The target is a DUF1844 domain-containing protein from a Myxococcales bacterium, and the sequence used here may be just one domain of it. Its binding site is mostly helical, with a few loop residues alongside. The binder is a nanobody of 113 residues. Every structure and binding outcome below comes from computer models of the two proteins together, not from measurement.

Target sequence: MTDQSKTKKSEGSSIDFSGFVLSLAQSAAIDLGDAPHKDTGKVERDLPQAKQTIDILHLLRAKTQGNLDGDETRLLDGLLYQLQISFVEAQQLKK

Starting nanobody: DVQLQASGGGSVQAGGSLRLSCVASQNISSFFMMGWYRQVPGSQRERVALIVKRLILYAGSVEGRFTISRDNAKNSIYLQMNNLKPEDSAVYYCRASNSGDYWGQGTQVTVSS

Co-folded model of the target and the binder:
Amino acid sequence: MTDQSKTKKSEGSSIDFSGFVLSLAQSAAIDLGDAPHKDTGKVERDLPQAKQTIDILHLLRAKTQGNLDGDETRLLDGLLYQLQISFVEAQQLKK
Amino acid sequence: DVQLQASGGGSVQAGGSLRLSCVASQNISSFFMMGWYRQVPGSQRERVALIVKRLILYAGSVEGRFTISRDNAKNSIYLQMNNLKPEDSAVYYCRASNSGDYWGQGTQVTVSS
């Protein structure tokens, strides 16, 4: 790890992995009915879309195995766990 | 629009404690995510503590010393910081997200040896 690689990111354009997975989790939460849609301000569930986003997070976990630090690992694992609980809860509300 | 007002920063000696508060202008029960970040000049903001629904996470560097909590009746979240170290010195920002992403103005924490 060199200091030069960190100095090259001077414009604040760096995207970190934690920020990326949080944005995906927020999108899934909107589709699960845990937050309103930005465009409409309404809470509307789209469980197929939520499942797709959750599956993307699972794929990221698999592809990054062994390459995440402890904070990133706990975040991704925790988000997947919470989203799965929310998915089951949203399925029950359809009835 | 959501406004977040952070307070409680100050100067303390190493080993001391501070409690940060963040008051939201709207009902915090509607947020997917709420938390605390900190920034030293010249560095990226780093996540310190996060609440996502029932999930609570801490950065490894503060686990066991810091505790995040919330009080829905007061529309507030808190960060209790114990056993402070000089490396905890930073501007601390609260954050909250629903379909939007909102940040407080920050509160300075300075820990002297």
């Amino acid at each position: 790890m060199t200091d030069q690689s960190k100095t090259k990111k001077s414009e604040g354009s760096s995207i970190d992995f934690s920020g990326f997975v949080l944005s995906l989790a927020q999108s899934a939460a909107i589709d699960l009915g845990d937050a309103p849609h930005k465009d409409t301000g309404k809470v509307e569930r789209d469980l197929p879309q939520a499942k797709q986003t959750i599956d993307i997070l699972h794929l990221l976990r698999a592809k990054t195995q062994g390459n995440l630090d402890g904070d990133e690992t706990r975040l991704l694992d925790g988000l997947l766990y919470q989203l799965q609980i929310s998915f089951v809860e949203a399925q029950q509300l359809k009835k | 629009d959501v406004q977040l007002q952070a307070s409680g920063g100050g100067s303390v000696q190493a080993g001391g404690s501070l409690r940060l508060s963040c008051v939201a202008s709207q009902n915090i029960s509607s947020f997917f995510m709420m938390g605390w970040y900190r920034q030293v000049p010249g560095s990226q903001r780093e996540r310190v503590a996060l609440i996502v629904k029932r999930l609570i996470l801490y950065a490894g560097s503060v686990e066991g010393r810091f505790t995040i909590s919330r009080d829905n009746a007061k529309n507030s979240i808190y960060l209790q910081m114990n056993n402070l170290k000089p490396e905890d010195s930073a501007v601390y920002y609260c954050r909250a997200s629903n379909s939007g992403d909102y940040w407080g103005q920050g509160t300075q924490v300075t820990v002297s040896s």

Residues are numbered sequentially along each chain, without an antibody numbering scheme. At the start, the nanobody's CDR1 and CDR2 loops lie against a target helix carrying Leu22, Ala25, Gln26 and Ala29. CDR2 also covers the helical stretch from Arg74 to Gln82 and reaches Asp34. CDR3 meets the target's Gln26 and Lys38, while the framework touches its Ser14, Asp71 and Leu75. All edits are made in the nanobody, and each mutant is built from and compared with the incumbent, the best design so far.

What does Lys53→Gly do in CDR2? It is predicted to impair binding. The lysine rests against the target's Asp34 and Gln82 and forms a salt bridge with Asp34. Glycine has no side chain and keeps no stable contact, so the lost charge pairing and packing probably account for the setback.

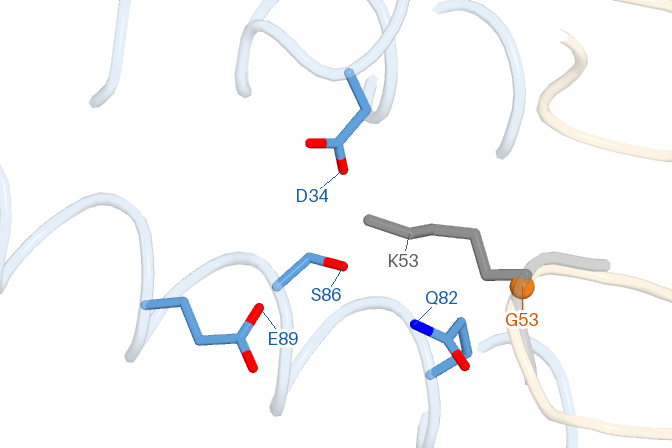
Lys53→Gly near the target's Asp34, Gln82, Ser86 and Glu89, with the old side chain gray, the new one orange and target residues blue. The close-ups each come from a single predicted structure, whose polar contacts are dashed; the text follows the consensus of the predictions, so the two can differ.

How does Ser99→Glu fare in CDR3? The mutant is predicted to bind more weakly. Both side chains lie against the target's Lys38, but the glutamate forms no salt bridge with it. Placing opposite charges close together does not ensure that they pair, though the contacts leave the decline itself unexplained.

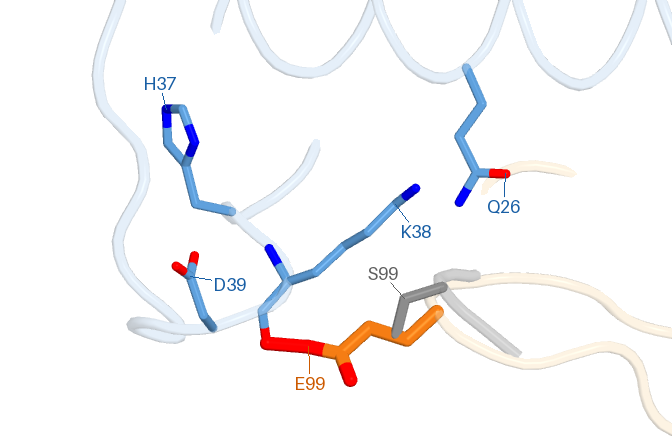
Ser99→Glu near the target's Gln26, His37, Lys38 and Asp39, with the old binder laid onto the new pose.

What happens when Phe32→Ala in CDR1 is combined with Ser99→Ile? This mutant comes out far behind in the prediction. The phenyl ring covers the target's Ala25, Gln26 and Ala29, whereas alanine only grazes that area. Ile99 reaches the target's Ile30 as well as Lys38, and the pose shifts. Nanobody Leu57 leaves target Arg74, and new polar links to the target's Gln26, Ser86 and Glu89 do not compensate. Losing the ring is a plausible cause, but the edits are not separated.

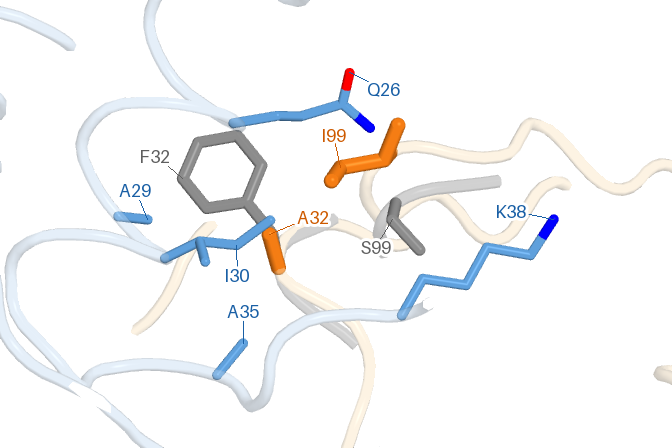
Phe32→Ala and Ser99→Ile near the target's Gln26, Ala29, Ile30, Ala35 and Lys38, with the old binder laid onto the new pose.

What comes of Val52→Ile with Arg54→Asp, both in CDR2? Predicted binding is about the same, so the incumbent stays. Isoleucine sits on the target's Leu79 just as valine does. Arg54 only brushes the target's Gln82 and Glu89, while Asp54 hydrogen-bonds to Gln82 through its backbone. Nanobody Lys53 gains a salt bridge to target Glu89, but Leu55 and Leu57 slip off the target's Leu79 and Arg74. These gains and losses may cancel.

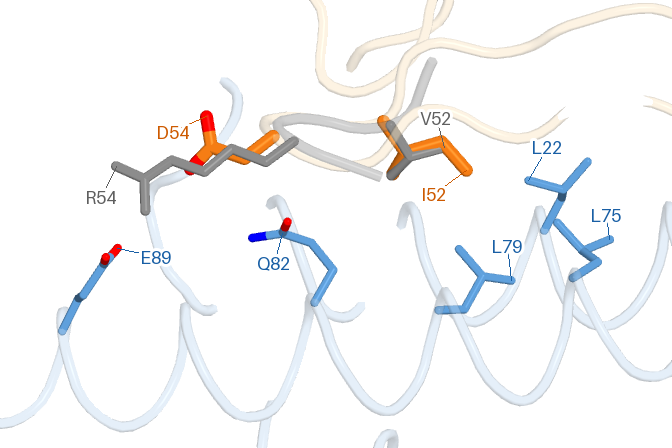
Val52→Ile and Arg54→Asp near the target's Leu22, Leu75, Leu79, Gln82 and Glu89.

What does Ser99→Tyr do? It leaves the prediction essentially level, and the serine is kept. Tyrosine retains the contact with the target's Lys38 and extends to Pro36. There is evidently room for a ring beside this target loop, but filling it brings no clear benefit.

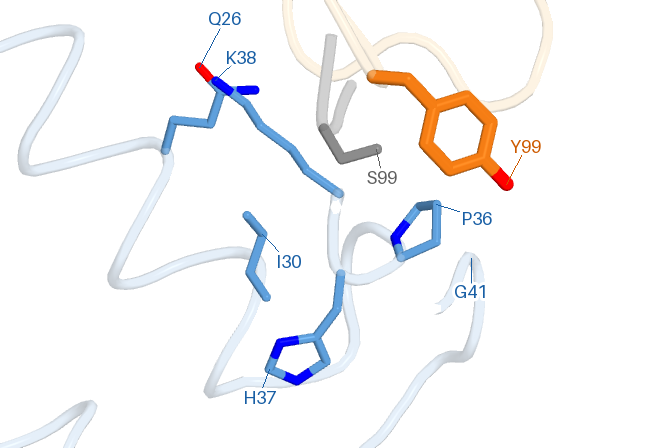
Ser99→Tyr near the target's Gln26, Ile30, Pro36, His37 and Lys38.

How does Arg54→Ser compare? The mutant is about as likely to bind, by the model, and is not carried forward. Serine hydrogen-bonds to the target's Gln82 through both backbone and side chain, an interaction the arginine lacks here. Meanwhile, framework Arg47 loses its hold on the target's Asp71 and Leu75, which may offset the local gain.

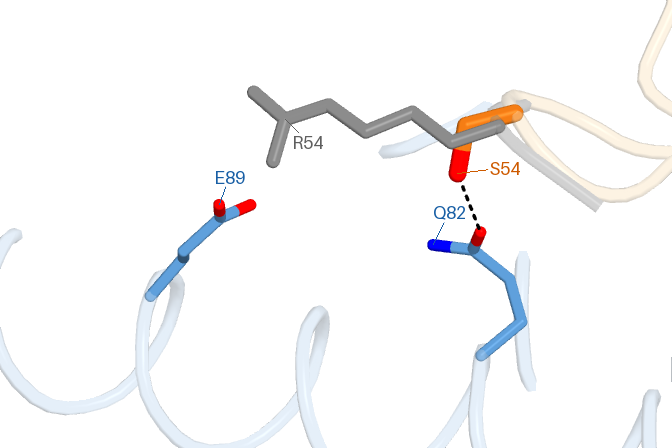
Arg54→Ser beside the target's Gln82 and Glu89.

What is the effect of Leu50→Pro in CDR2? The mutant is far less likely to bind, by the model. Leucine makes a hydrophobic contact with the target's Leu22, and with proline no reliable arrangement of the complex emerges. Proline is shorter, restricts the backbone and lacks an amide hydrogen, so it may distort the strand leading into CDR2 as well as remove the contact.

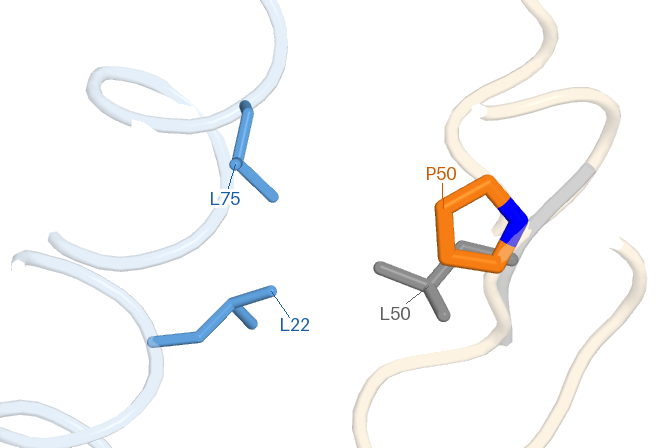
Leu50→Pro with the target's Leu22 and Leu75.

Where does the CDR3 pair Ser97→Lys and Gly100→Ala land? It comes out roughly even with the incumbent in the prediction and is set aside. Both original residues merely skim the target's Gln26. The longer Lys97 settles against it, Ala100 makes no lasting contact, and nanobody Leu50 comes away from target Leu22. This looks like one patch of packing traded for another.

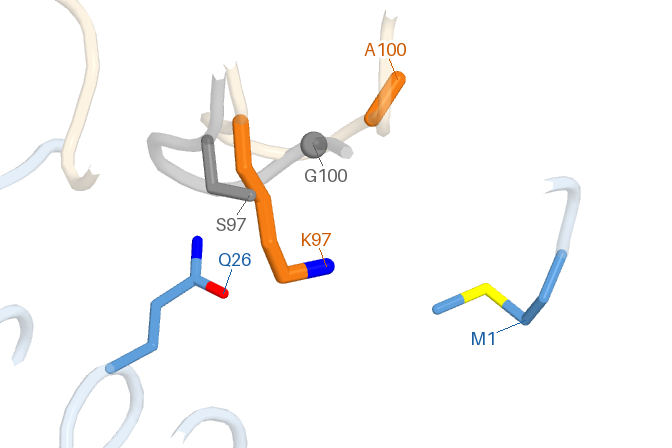
Ser97→Lys and Gly100→Ala with the target's Met1 and Gln26.

What follows from Lys53→Asp? Binding is predicted to be weaker. The short, negative aspartate cannot pair with the target's Asp34 and hardly reaches Gln82. The backbones of nanobody Val52 and Leu55 gain hydrogen bonds to target Gln82, while Arg47 leaves target Leu75. Together with the glycine result, this suggests that lysine's reach and positive charge suit this acidic part of the target.

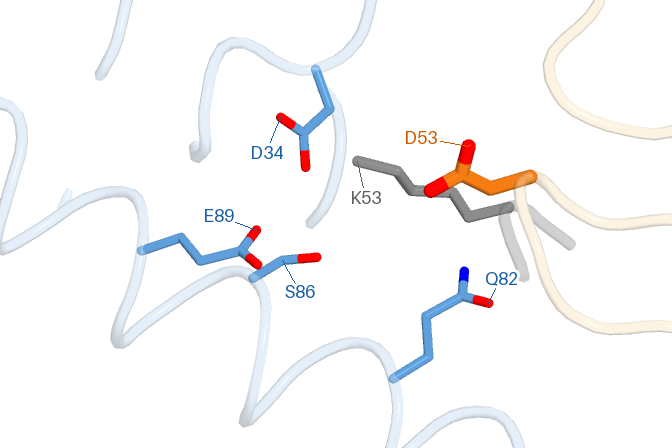
Lys53→Asp near the target's Asp34, Gln82, Ser86 and Glu89.

How does Gly100→Asp perform? Predicted binding hardly moves, and the incumbent stands. Where glycine only skims the target's Gln26, aspartate lies against Lys38 and forms a salt bridge with it. Nanobody Lys53 also pairs with target Glu89. These charge pairs may earn little because the groups involved already interact well with water.

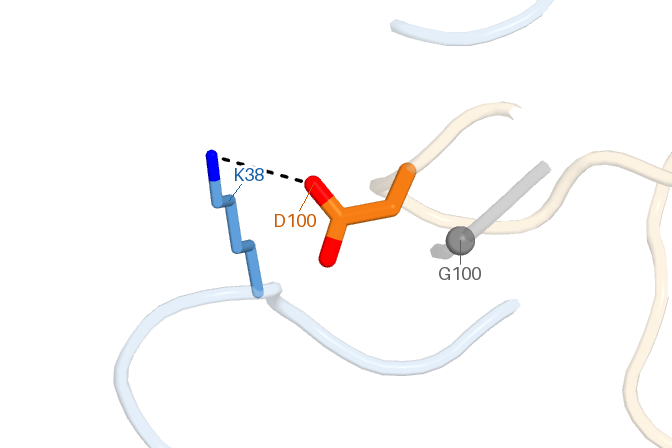
Gly100→Asp beside the target's Lys38.

What do Phe32→Ile and, in CDR2, Leu55→Met do together? They are predicted to impair binding. Ile32 keeps the target's Gln26 and Ala29 and adds Ile30 and Ala35, but gives up Ala25. Met55 covers the target's Gly78 and Leu79 as leucine does, and nanobody Leu57 loses target Arg74. A branched side chain may fit the alanine-bearing helix face less well than a flat ring, although the methionine could share the blame.

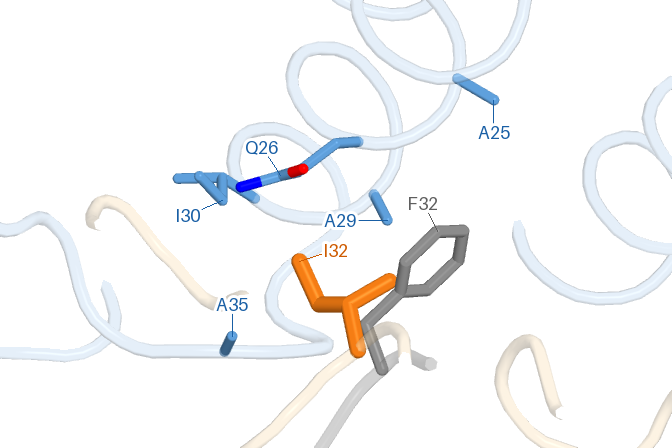
Phe32→Ile near the target's Ala25, Gln26, Ala29, Ile30 and Ala35.

What about Phe32→Gly with Ser99→Tyr? The prediction puts this mutant far behind. No trustworthy pose is found, so there are no new contacts to read. Because Ser99→Tyr alone is about neutral, the likely cause is Gly32, which removes the ring from the target's Ala25, Gln26 and Ala29 and may also loosen CDR1.

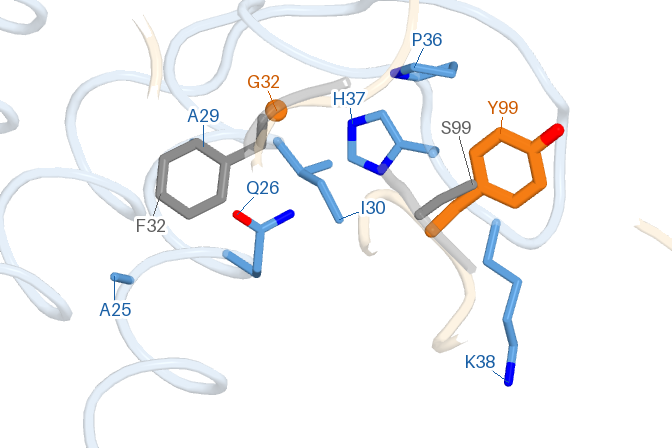
Phe32→Gly and Ser99→Tyr with the target's Ala25, Gln26, Ala29, Pro36 and Lys38.

What does Ala59→Val do in CDR2? It is predicted to improve binding, and the mutant becomes the incumbent. Alanine scarcely reaches the target's Asp71, whereas valine's extra methyl groups rest against it. Nanobody Lys53 adds a salt bridge to target Glu89 and Ser99 meets target His37, though Leu55 leaves target Leu79. Valine probably fills a small gap, and the adjustments elsewhere may also help.

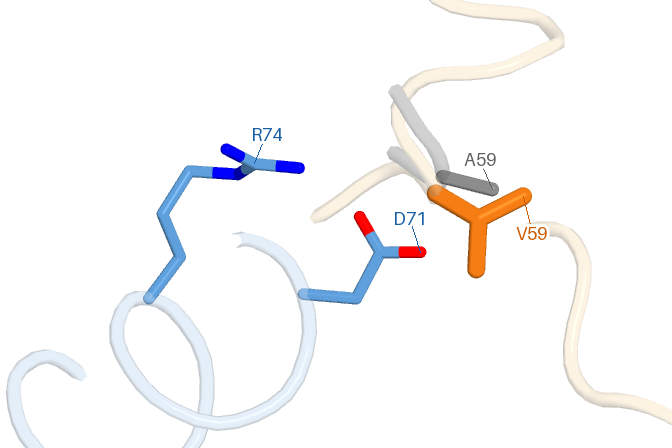
Ala59→Val beside the target's Asp71 and Arg74.

With Val59 in place, how do Leu57→Met in CDR2 and Ser99→Thr fare? The mutant is predicted to bind much more weakly. Methionine keeps leucine's contact with the target's Leu75. In the incumbent, Ser99 lies against the target's His37 and Lys38 and hydrogen-bonds to the backbone of Pro36 and Lys38. Threonine retains only the packing on Lys38, while nanobody Ser97 gains a hydrogen bond to target Gln26. The lost loop bonds or methionine's greater flexibility could contribute, but neither edit is tested alone.

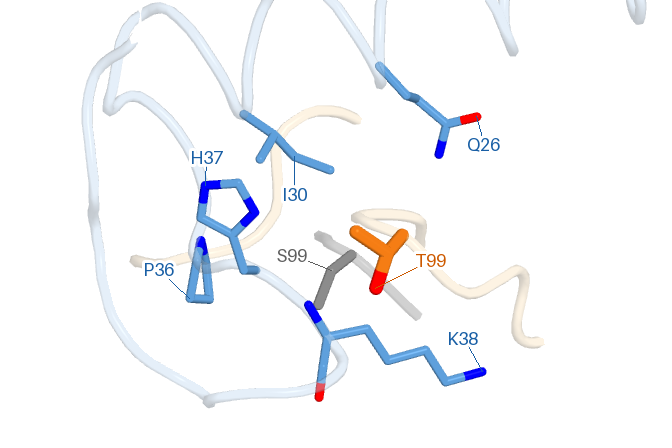
Ser99→Thr near the target's Gln26, Ile30, Pro36, His37 and Lys38.

What results from Lys53→Ser with Ser99→Thr? This mutant comes out behind in the prediction. Ser53 gives up the salt bridges to the target's Asp34 and Glu89 and only grazes Gln82. Thr99 touches the target's Pro36 and Lys38 without serine's hydrogen bonds, and nanobody Leu55 returns to target Leu79. The result fits the earlier replacements of Lys53, although threonine may play a part.

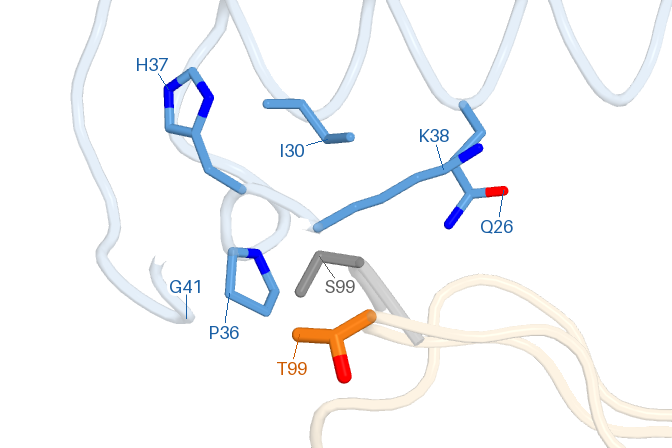
Ser99→Thr near the target's Ile30, Pro36, His37, Lys38 and Gly41.

How do Met33→Thr in CDR1 and Asn98→Glu in CDR3 work out? Predicted binding is little changed, and neither edit is kept. The shorter Thr33 largely lets go of the target's Leu22. Glu98 preserves the backbone hydrogen bond to target Gln26, which needs no particular side chain, and adds contact with Pro36. Nanobody Val52 and Lys53 gain contacts with the target's Gln82 and Ser86, while Ser99 trades its hydrogen bond to Pro36 for packing and leaves His37. The changes appear to balance.

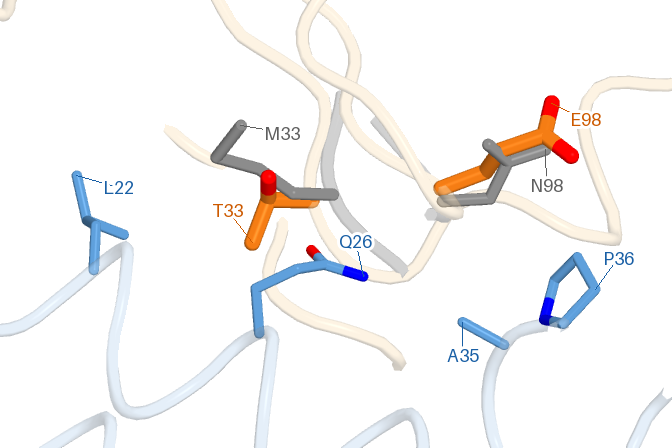
Met33→Thr and Asn98→Glu near the target's Leu22, Gln26, Ala35 and Pro36.

What is the outcome of Leu57→Phe with Ser97→Asp? The mutant is predicted to bind more tightly and takes over as the incumbent. Where leucine touches only the target's Leu75, the broader ring spans Asp71, Arg74 and Leu75. Asp97 turns a glancing contact with target Gln26 into a hydrogen bond. Nanobody Arg47 swaps its hydrogen bond to target Ser18 for packing and forms a salt bridge with Asp16, and Leu55 regains target Leu79. The Lys53 bridge to target Glu89 and the Ser99 bond to target Pro36 are lost. Wider helix coverage and the new polar bonds could both help, so the credit belongs to the pair of edits.

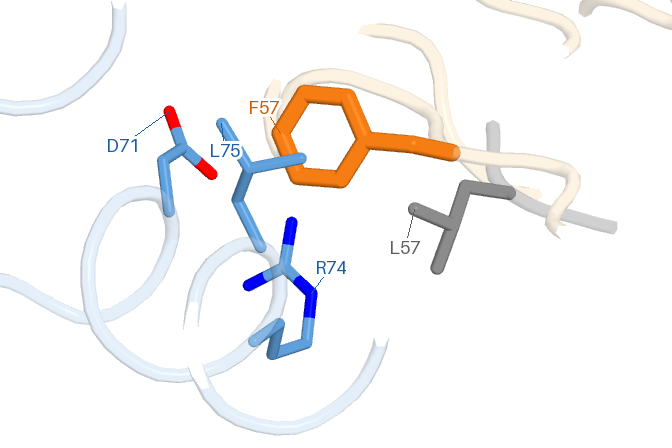
Leu57→Phe against the target's Asp71, Arg74 and Leu75.

The best design overall carries Leu57→Phe, Ala59→Val and Ser97→Asp. It comes out far ahead of the starting nanobody in the prediction, and its interface is modelled with confidence.

Final nanobody: DVQLQASGGGSVQAGGSLRLSCVASQNISSFFMMGWYRQVPGSQRERVALIVKRLIFYVGSVEGRFTISRDNAKNSIYLQMNNLKPEDSAVYYCRADNSGDYWGQGTQVTVSS

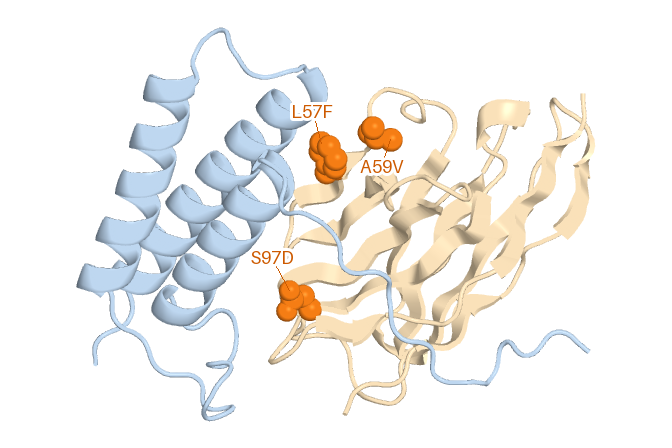
The whole final complex, with the target pale blue, the binder pale orange and side chains that differ from the start shown as orange spheres.

Against this target, the predictions favor hydrophobic side chains fitted to the helices. In the nanobody, that means Phe32 over the target's Ala25, Gln26 and Ala29, Leu50 on Leu22, and Val52 and Leu55 around Leu79. They also favor valine at 59 against the target's Asp71 and, in combination with Asp97, phenylalanine at 57 across Asp71, Arg74 and Leu75.

Around this packing, the favored design keeps a long, positive Lys53 toward the target's Asp34 and places Asp97 where it can hydrogen-bond to Gln26. Its Arg47, Arg54 and Glu63 pair with the target's Asp16, Glu89 and Arg74 respectively, while its backbone hydrogen-bonds to the target's Gln26, Asp71, Arg74 and Gln82. Nanobody positions 33, 54, 98 and 100 appear more forgiving in the mutants tried.

The predictions argue against a tiny residue at 32, proline at 50, and a short or acidic residue at 53. At 99, serine and tyrosine are acceptable, glutamate is disfavored, and threonine and isoleucine remain suspect because they appear only in paired edits that fall behind. An added salt bridge does not by itself promise better predicted binding, so each edit is best judged by what the whole interface gains and loses.